The target is a MarR family DNA-binding transcriptional regulator from Burkholderiaceae.

Target sequence: MRCAREIDPERRRHYSVHMHTNSPENDDCFAIRQAARHISQLYERHLSEADLTPTQFSILGALRRGANLTMLELAQAMVMDRTTLVRALRPLLRNGLVANEAGGAGTRRLQLGLTASGHARLDRAMAYWLAAQNEFERKFGPQRAASLRRELFRVTREVSKA

Starting minibinder sequence: MSEKERIVRKALEAILGNPFGNMDEIARELLKKFSPDEAIELLKKVAKEMGVSEAVLNYVIKSVRIAAEELEKEKQ

Modelled complex:
Amino acid sequence: MRCAREIDPERRRHYSVHMHTNSPENDDCFAIRQAARHISQLYERHLSEADLTPTQFSILGALRRGANLTMLELAQAMVMDRTTLVRALRPLLRNGLVANEAGGAGTRRLQLGLTASGHARLDRAMAYWLAAQNEFERKFGPQRAASLRRELFRVTREVSKA
Amino acid sequence: MSEKERIVRKALEAILGNPFGNMDEIARELLKKFSPDEAIELLKKVAKEMGVSEAVLNYVIKSVRIAAEELEKEKQ
């Protein structure tokens, strides 16, 4: 995506052309991806106080909800491919927040679960996540945020169906 | 503990178990059973008894108020 700017010596990045022939206003994918980038930056600032990225926070949350999940179940819950999930899990495993479990009686598949440290980290992160929620809702509008959230989950349900 | 308080305790327990995935739904479910003012009073009382943090309680109350406003608009 490219934009041109009027002449400003201090902002000259050697190109920046404001291109209207390729307007992003009608591109649903671009709109969602741009919004996701900006909201993720907001949440990163808050969640870093708990030493978590937003993705790590979401993984820990999924493991608390599901107790123990296989790699496939966690990838599905996160809407992630396996390779991306494996990369995100490595630091969580290394730091002792997530552990591989044998999954109990009769299972041969490894399951992922939160350790005591993982639960504690998620508990500490709650306040920072709430701060991010409150900041977004203050800036965007609490009613608008609730409506947007519902529509985005609807996108997930409707577009992802086989 | 009263039946009303039991309902609200279960709602708070569900929120604490899944704080970012179910608050909007739980708020709407509470409003099927209680007026907004009654739900908020019960939430304050039960959250105090459970030791729920003010940050969580205040956010749940905000969710109830937003859900109540949305339900009013749906009637128009």

All structures and binding outcomes described here are predictions from a computational model, not measurements.

## Variant 1: N18D+Y59H

N18D+Y59H ranks far worse than the starting design, which remains the parent, the design on which new substitutions are made. In the parent, binder Asn18 hydrogen bonds to target Arg65. Tyr59, on binder helix 4, lies against target Leu130, Gln133, Asn134 and Glu137 and hydrogen bonds to Gln133 and Glu137. The variant cannot be placed reliably. A shorter histidine may not reach the tyrosine's partners, but either substitution could be responsible.

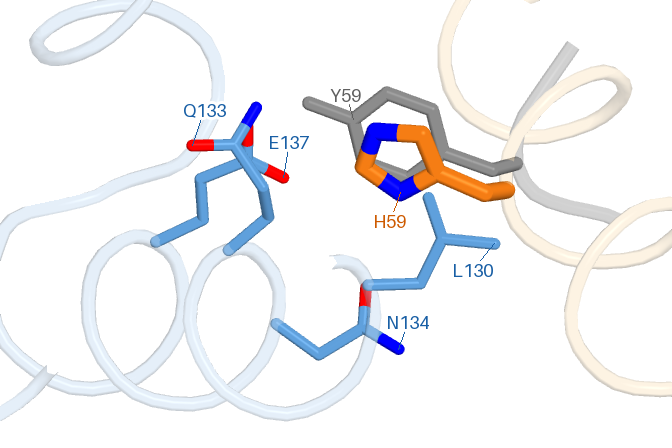
Binder substitution Y59H, with the old side chain in gray, the new one in orange, and target Leu130, Gln133, Asn134 and Glu137 in blue. Only one of the repeated predictions is pictured each time, with dashes for its possible hydrogen bonds; the description keeps to bonds found in a majority of the models.

## Variant 2: K62L

The calculation strongly disfavors K62L. Lys62, on binder helix 4, forms a hydrogen bond with target Asn134 and a salt bridge with target Glu137. Leucine can make neither, which probably explains why no dependable binding mode emerges.

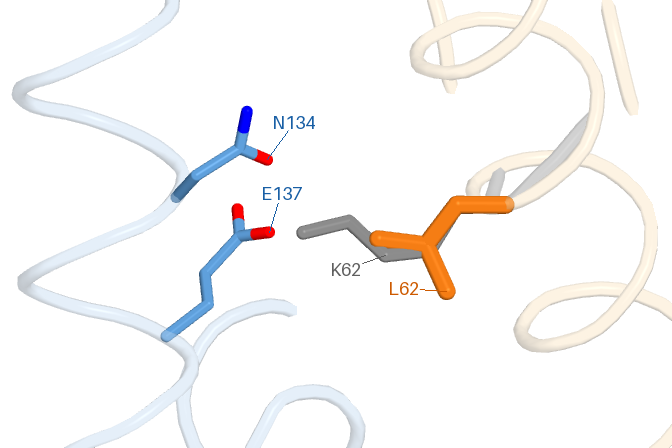
K62L laid onto the parent's pose, beside target Asn134 and Glu137.

## Variant 3: I66L

I66L gives a poorer predicted binder. The parent's Ile66 rests against target Pro142 and Gln143, whereas the variant's placement is uncertain. Leucine has the same size but branches farther from the backbone, so shape may matter here beyond hydrophobicity.

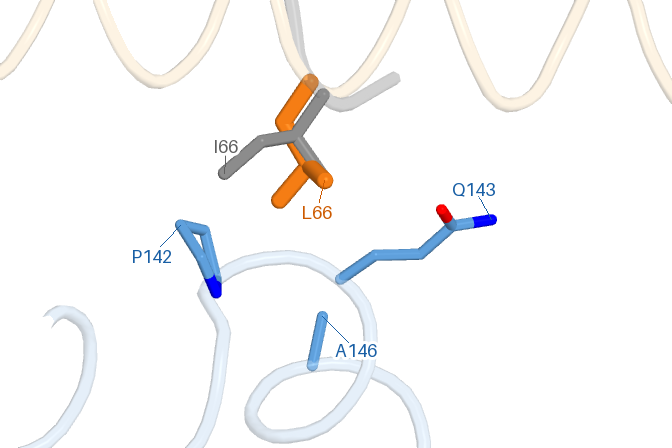
I66L near target Pro142, Gln143 and Ala146.

## Variant 4: A55G+E69S

With A55G+E69S the ranking is essentially unchanged, and the parent is retained. Binder residue 55 only grazes target Leu130, whether alanine or glycine. Ser69 gives up the hydrogen bond and packing that Glu69 makes with target Gln143, while target Arg65 loses its hydrogen bond to binder Asn18 and its contact with Phe20. These interactions appear dispensable.

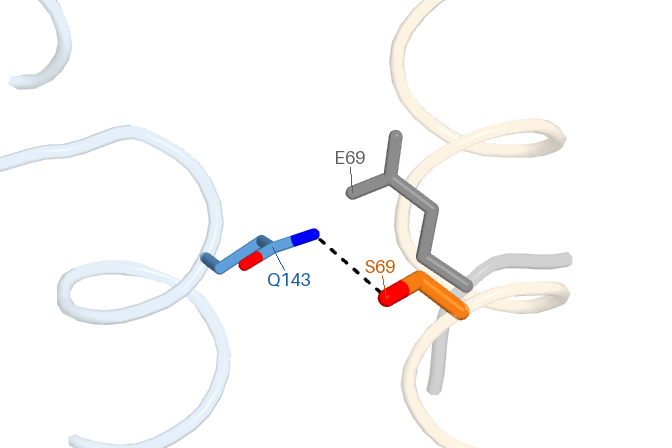
E69S beside target Gln143.

## Variant 5: K62R+V64L

By the model, K62R+V64L is less likely to bind. Binder Arg62 preserves the hydrogen bond to target Asn134 and the salt bridge to Glu137, and binder residue 64 makes no persistent target contact in either form. The hydrogen bond from binder Glu69 to target Gln143 disappears, but variant 4 tolerates that loss, so the contacts leave the decline unexplained.

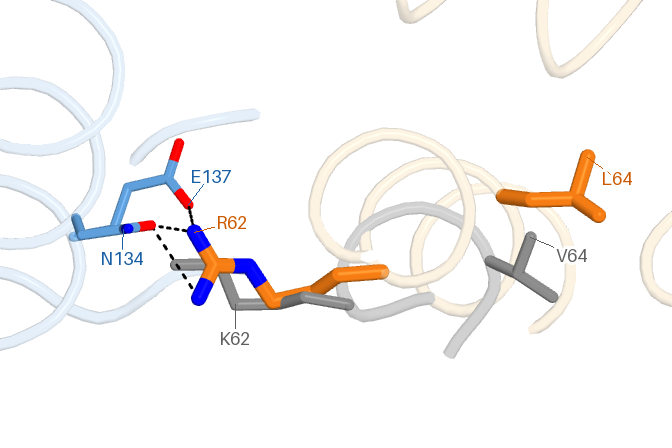
K62R+V64L, with target Asn134 and Glu137.

## Variant 6: E69R

E69R ranks about level with the parent and is not adopted. Arginine still lies against target Gln143 but lacks the glutamate's hydrogen bond. Tolerance of a charge reversal suggests that this binder position does not need an acid.

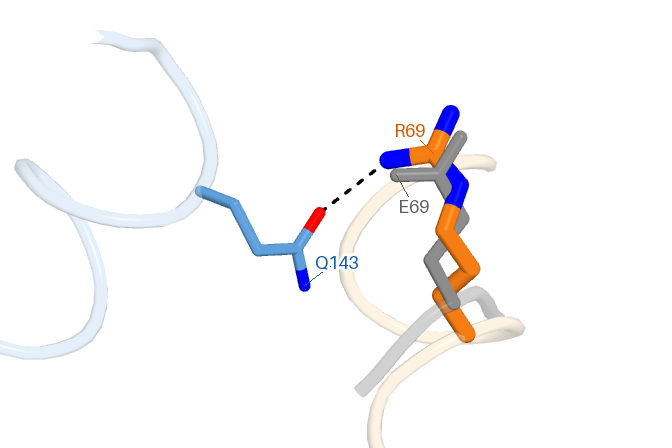
E69R next to target Gln143.

## Variant 7: R65Y

R65Y is neither favored nor disfavored, and the parent stands. The binder's own Arg65 lies on helix 4 without consistently engaging the target, and tyrosine behaves likewise. A residue can thus belong to the binding helix without being part of the interface.

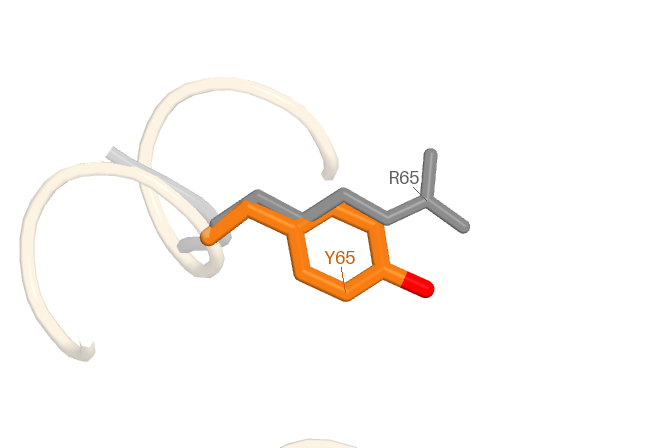
R65Y on the binder, with no target residue close enough to be drawn.

## Variant 8: R28P

R28P ranks worse than the parent. Binder Arg28 has no lasting contact with the target, yet the variant lacks a well-defined pose. Proline has no backbone amide hydrogen and may distort helix 2, which carries the salt bridge from binder Asp24 to target Arg149.

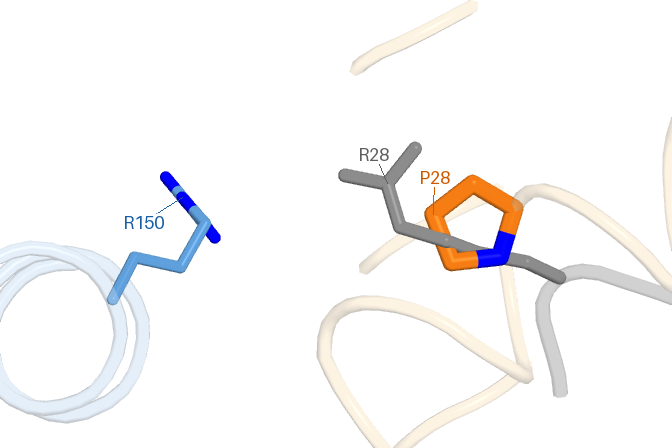
R28P, shown with target Arg150.

## Variant 9: Y59F+E69K

Y59F+E69K is a much poorer predicted binder, and the model finds no convincing placement for it. Phenylalanine keeps the ring of binder Tyr59 but lacks the hydroxyl for hydrogen bonding to target Gln133 and Glu137. Since binder position 69 tolerates arginine, the missing hydroxyl is the likelier cause, although Y59F is not tested alone.

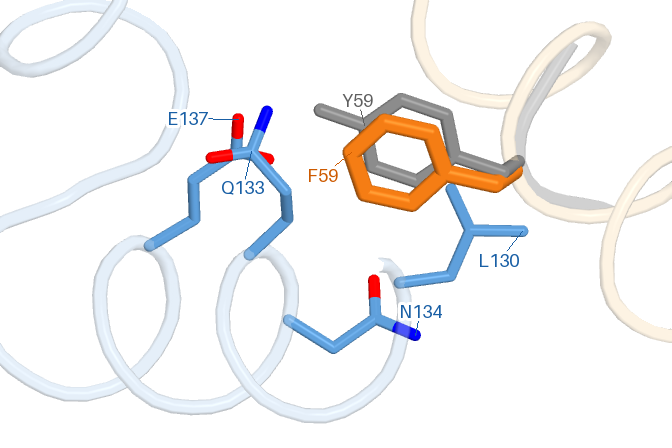
Y59F among target Leu130, Gln133, Asn134 and Glu137.

## Variant 10: P19L

The calculation favors P19L, and this variant becomes the parent. Pro19, in a binder loop, touches only target Met126, whereas leucine also reaches Gly61 and Arg64. Neighboring binder Phe20 gains contact with target Met126 while losing Phe57 and Arg65, and binder Asn18 loses its hydrogen bond to that arginine. Broader nonpolar packing plausibly outweighs these losses.

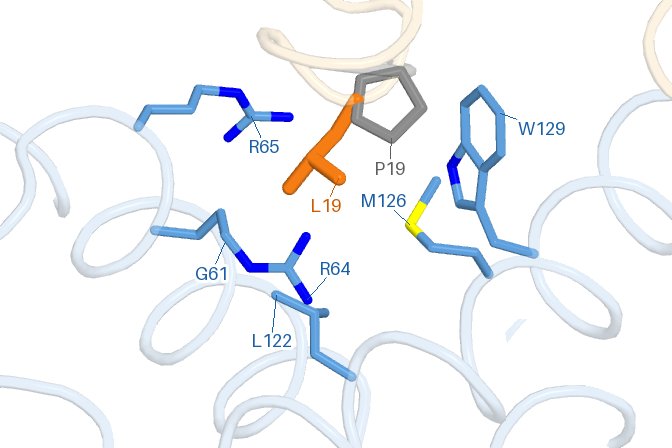
P19L with target Gly61, Arg64, Arg65, Leu122, Met126 and Trp129.

## Variant 11: A55Q+E69K

A55Q+E69K ranks better, and both substitutions are carried forward. Where binder Ala55 merely brushes target Leu130, glutamine packs against Ala127 and Leu130 and hydrogen bonds to the Ala127 backbone. Binder Lys69 makes only glancing contact with target Gln143, in place of the glutamate's hydrogen bond. The new contacts belong to Gln55, but the pair does not reveal which substitution brings the gain.

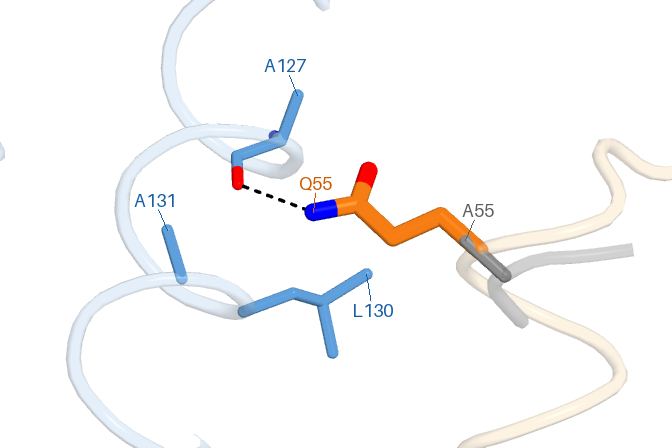
A55Q beside target Ala127, Leu130 and Ala131.

## Variant 12: I66V

I66V is more likely to bind, by the model, and becomes the new parent. Valine touches the same target residues as isoleucine, Pro142 and Gln143, so the contacts alone do not explain the gain. Taken with I66L, the result suggests that this site suits a compact, β-branched side chain.

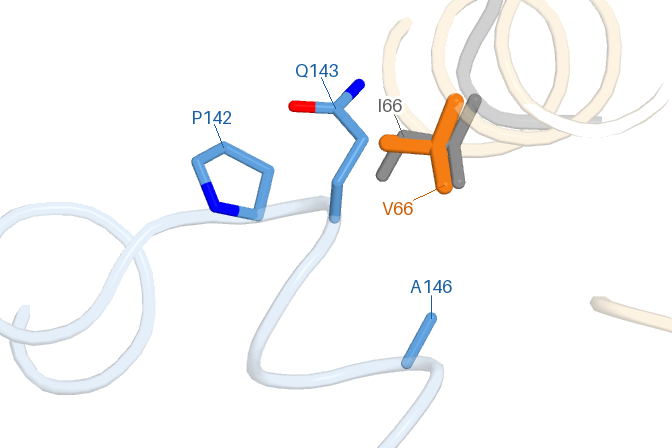
I66V near target Pro142, Gln143 and Ala146.

## Variant 13: L19Q+K62R

L19Q+K62R is strongly disfavored by the calculation. In the current parent, binder Leu19 covers target Gly61, Arg64, Arg65 and Met126. Glutamine keeps the packing with Arg64 and Met126 only, and hydrogen bonds to Arg65. Binder Arg62 retains the lysine's partners and also packs against target Glu137, while binder Tyr59 ceases to do so. Reduced loop packing and crowding by arginine could both contribute, and each variant containing K62R ranks below its parent.

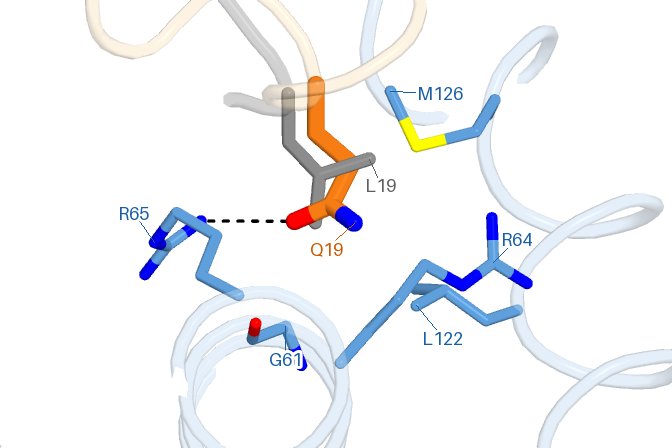
L19Q with target Gly61, Arg64, Arg65, Leu122 and Met126.

## Variant 14: K62A

K62A ranks far worse than the parent. Alanine loses the lysine's hydrogen bond to target Asn134, its salt bridge with Glu137 and its packing against Pro142. Together with K62L, this points to the charged tip of binder Lys62 as an anchor of the predicted interface.

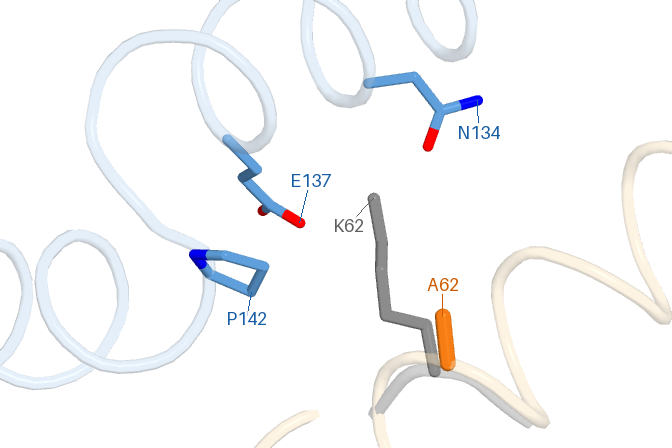
K62A beside target Asn134, Glu137 and Pro142.

## Variant 15: Q55A

The reversion Q55A leaves the ranking about the same, and the parent keeps Gln55. Alanine loses the hydrogen bond and packing with target Ala127 and only skims Leu130, which also loses contact with binder Phe20. The glutamine's contacts therefore seem to add little in this background, which cautions against crediting them with the gain in variant 11.

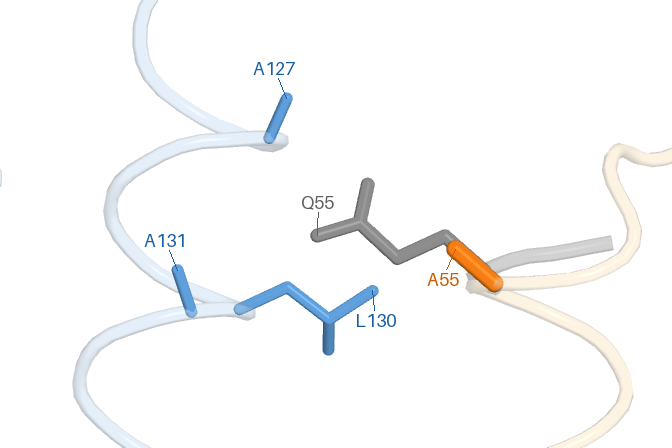
Q55A near target Ala127, Leu130 and Ala131.

## Variant 16: L19Y+K62I

By the model, L19Y+K62I is far less likely to bind, and its position on the target is unresolved. Isoleucine cannot reproduce the polar bonds from binder Lys62 to target Asn134 and Glu137. Judging by K62L and K62A, that loss could suffice, so little can be concluded about tyrosine in the loop.

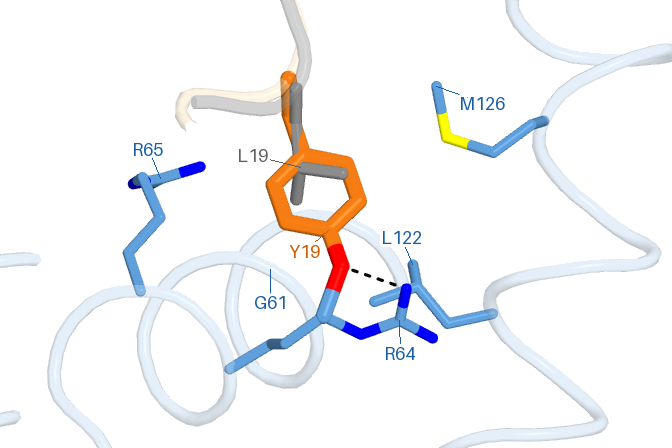
L19Y with target Gly61, Arg64, Arg65, Leu122 and Met126.

## Variant 17: D37E

D37E makes no appreciable difference to the ranking and is not kept. Neither acid at this position on binder helix 3 maintains contact with the target, and the charge is conserved, which fits the neutral outcome.

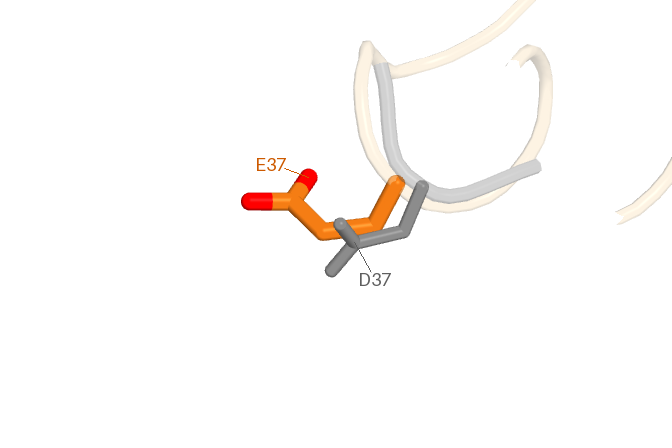
D37E on the binder, with no target residue near enough to be drawn.

## The final design

The best design overall is variant 12, which carries P19L+A55Q+I66V+E69K. It ranks far better than the starting design, and its interface is predicted with confidence.

Final sequence: MSEKERIVRKALEAILGNLFGNMDEIARELLKKFSPDEAIELLKKVAKEMGVSEQVLNYVIKSVRVAAKELEKEKQ

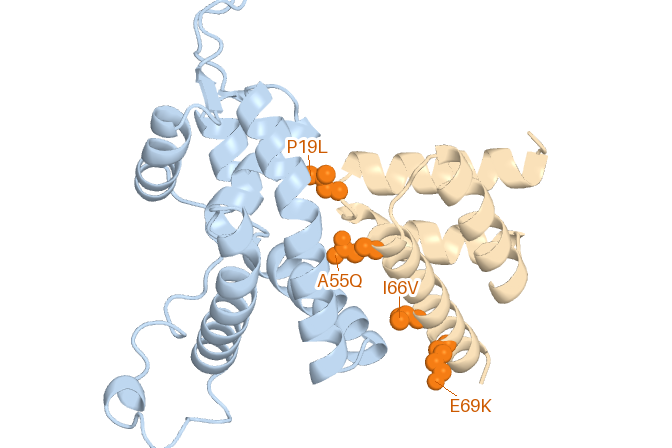
The final complex, with the target in pale blue, the binder in pale orange and the side chains that differ from the start as orange spheres.

The predictions favor a binder that meets the polar patch of target Gln133, Asn134 and Glu137 with lysine at position 62 and tyrosine at 59. The evidence is firmest for lysine, since the tyrosine is only replaced alongside other substitutions. Nonpolar packing flanks this center. On one side, binder Leu19 covers target Gly61, Arg64, Arg65 and Met126, and binder Phe20 lies against Met126, Trp129 and Leu130. On the other, target Pro142 and Gln143 are best served by valine at binder position 66. Binder Asp24 and Glu70 form salt bridges with target Arg149 and Arg150, respectively, although, like Phe20, they are never varied.

Binder positions 55 and 69 accept varied side chains, and 37 and 65 tolerate the substitutions tried. The predictions argue against nonpolar residues at 62, leucine at 66 and proline at 28 in helix 2. With less certainty, they also disfavor arginine at 62, glutamine at 19 and the loss of the Tyr59 hydroxyl.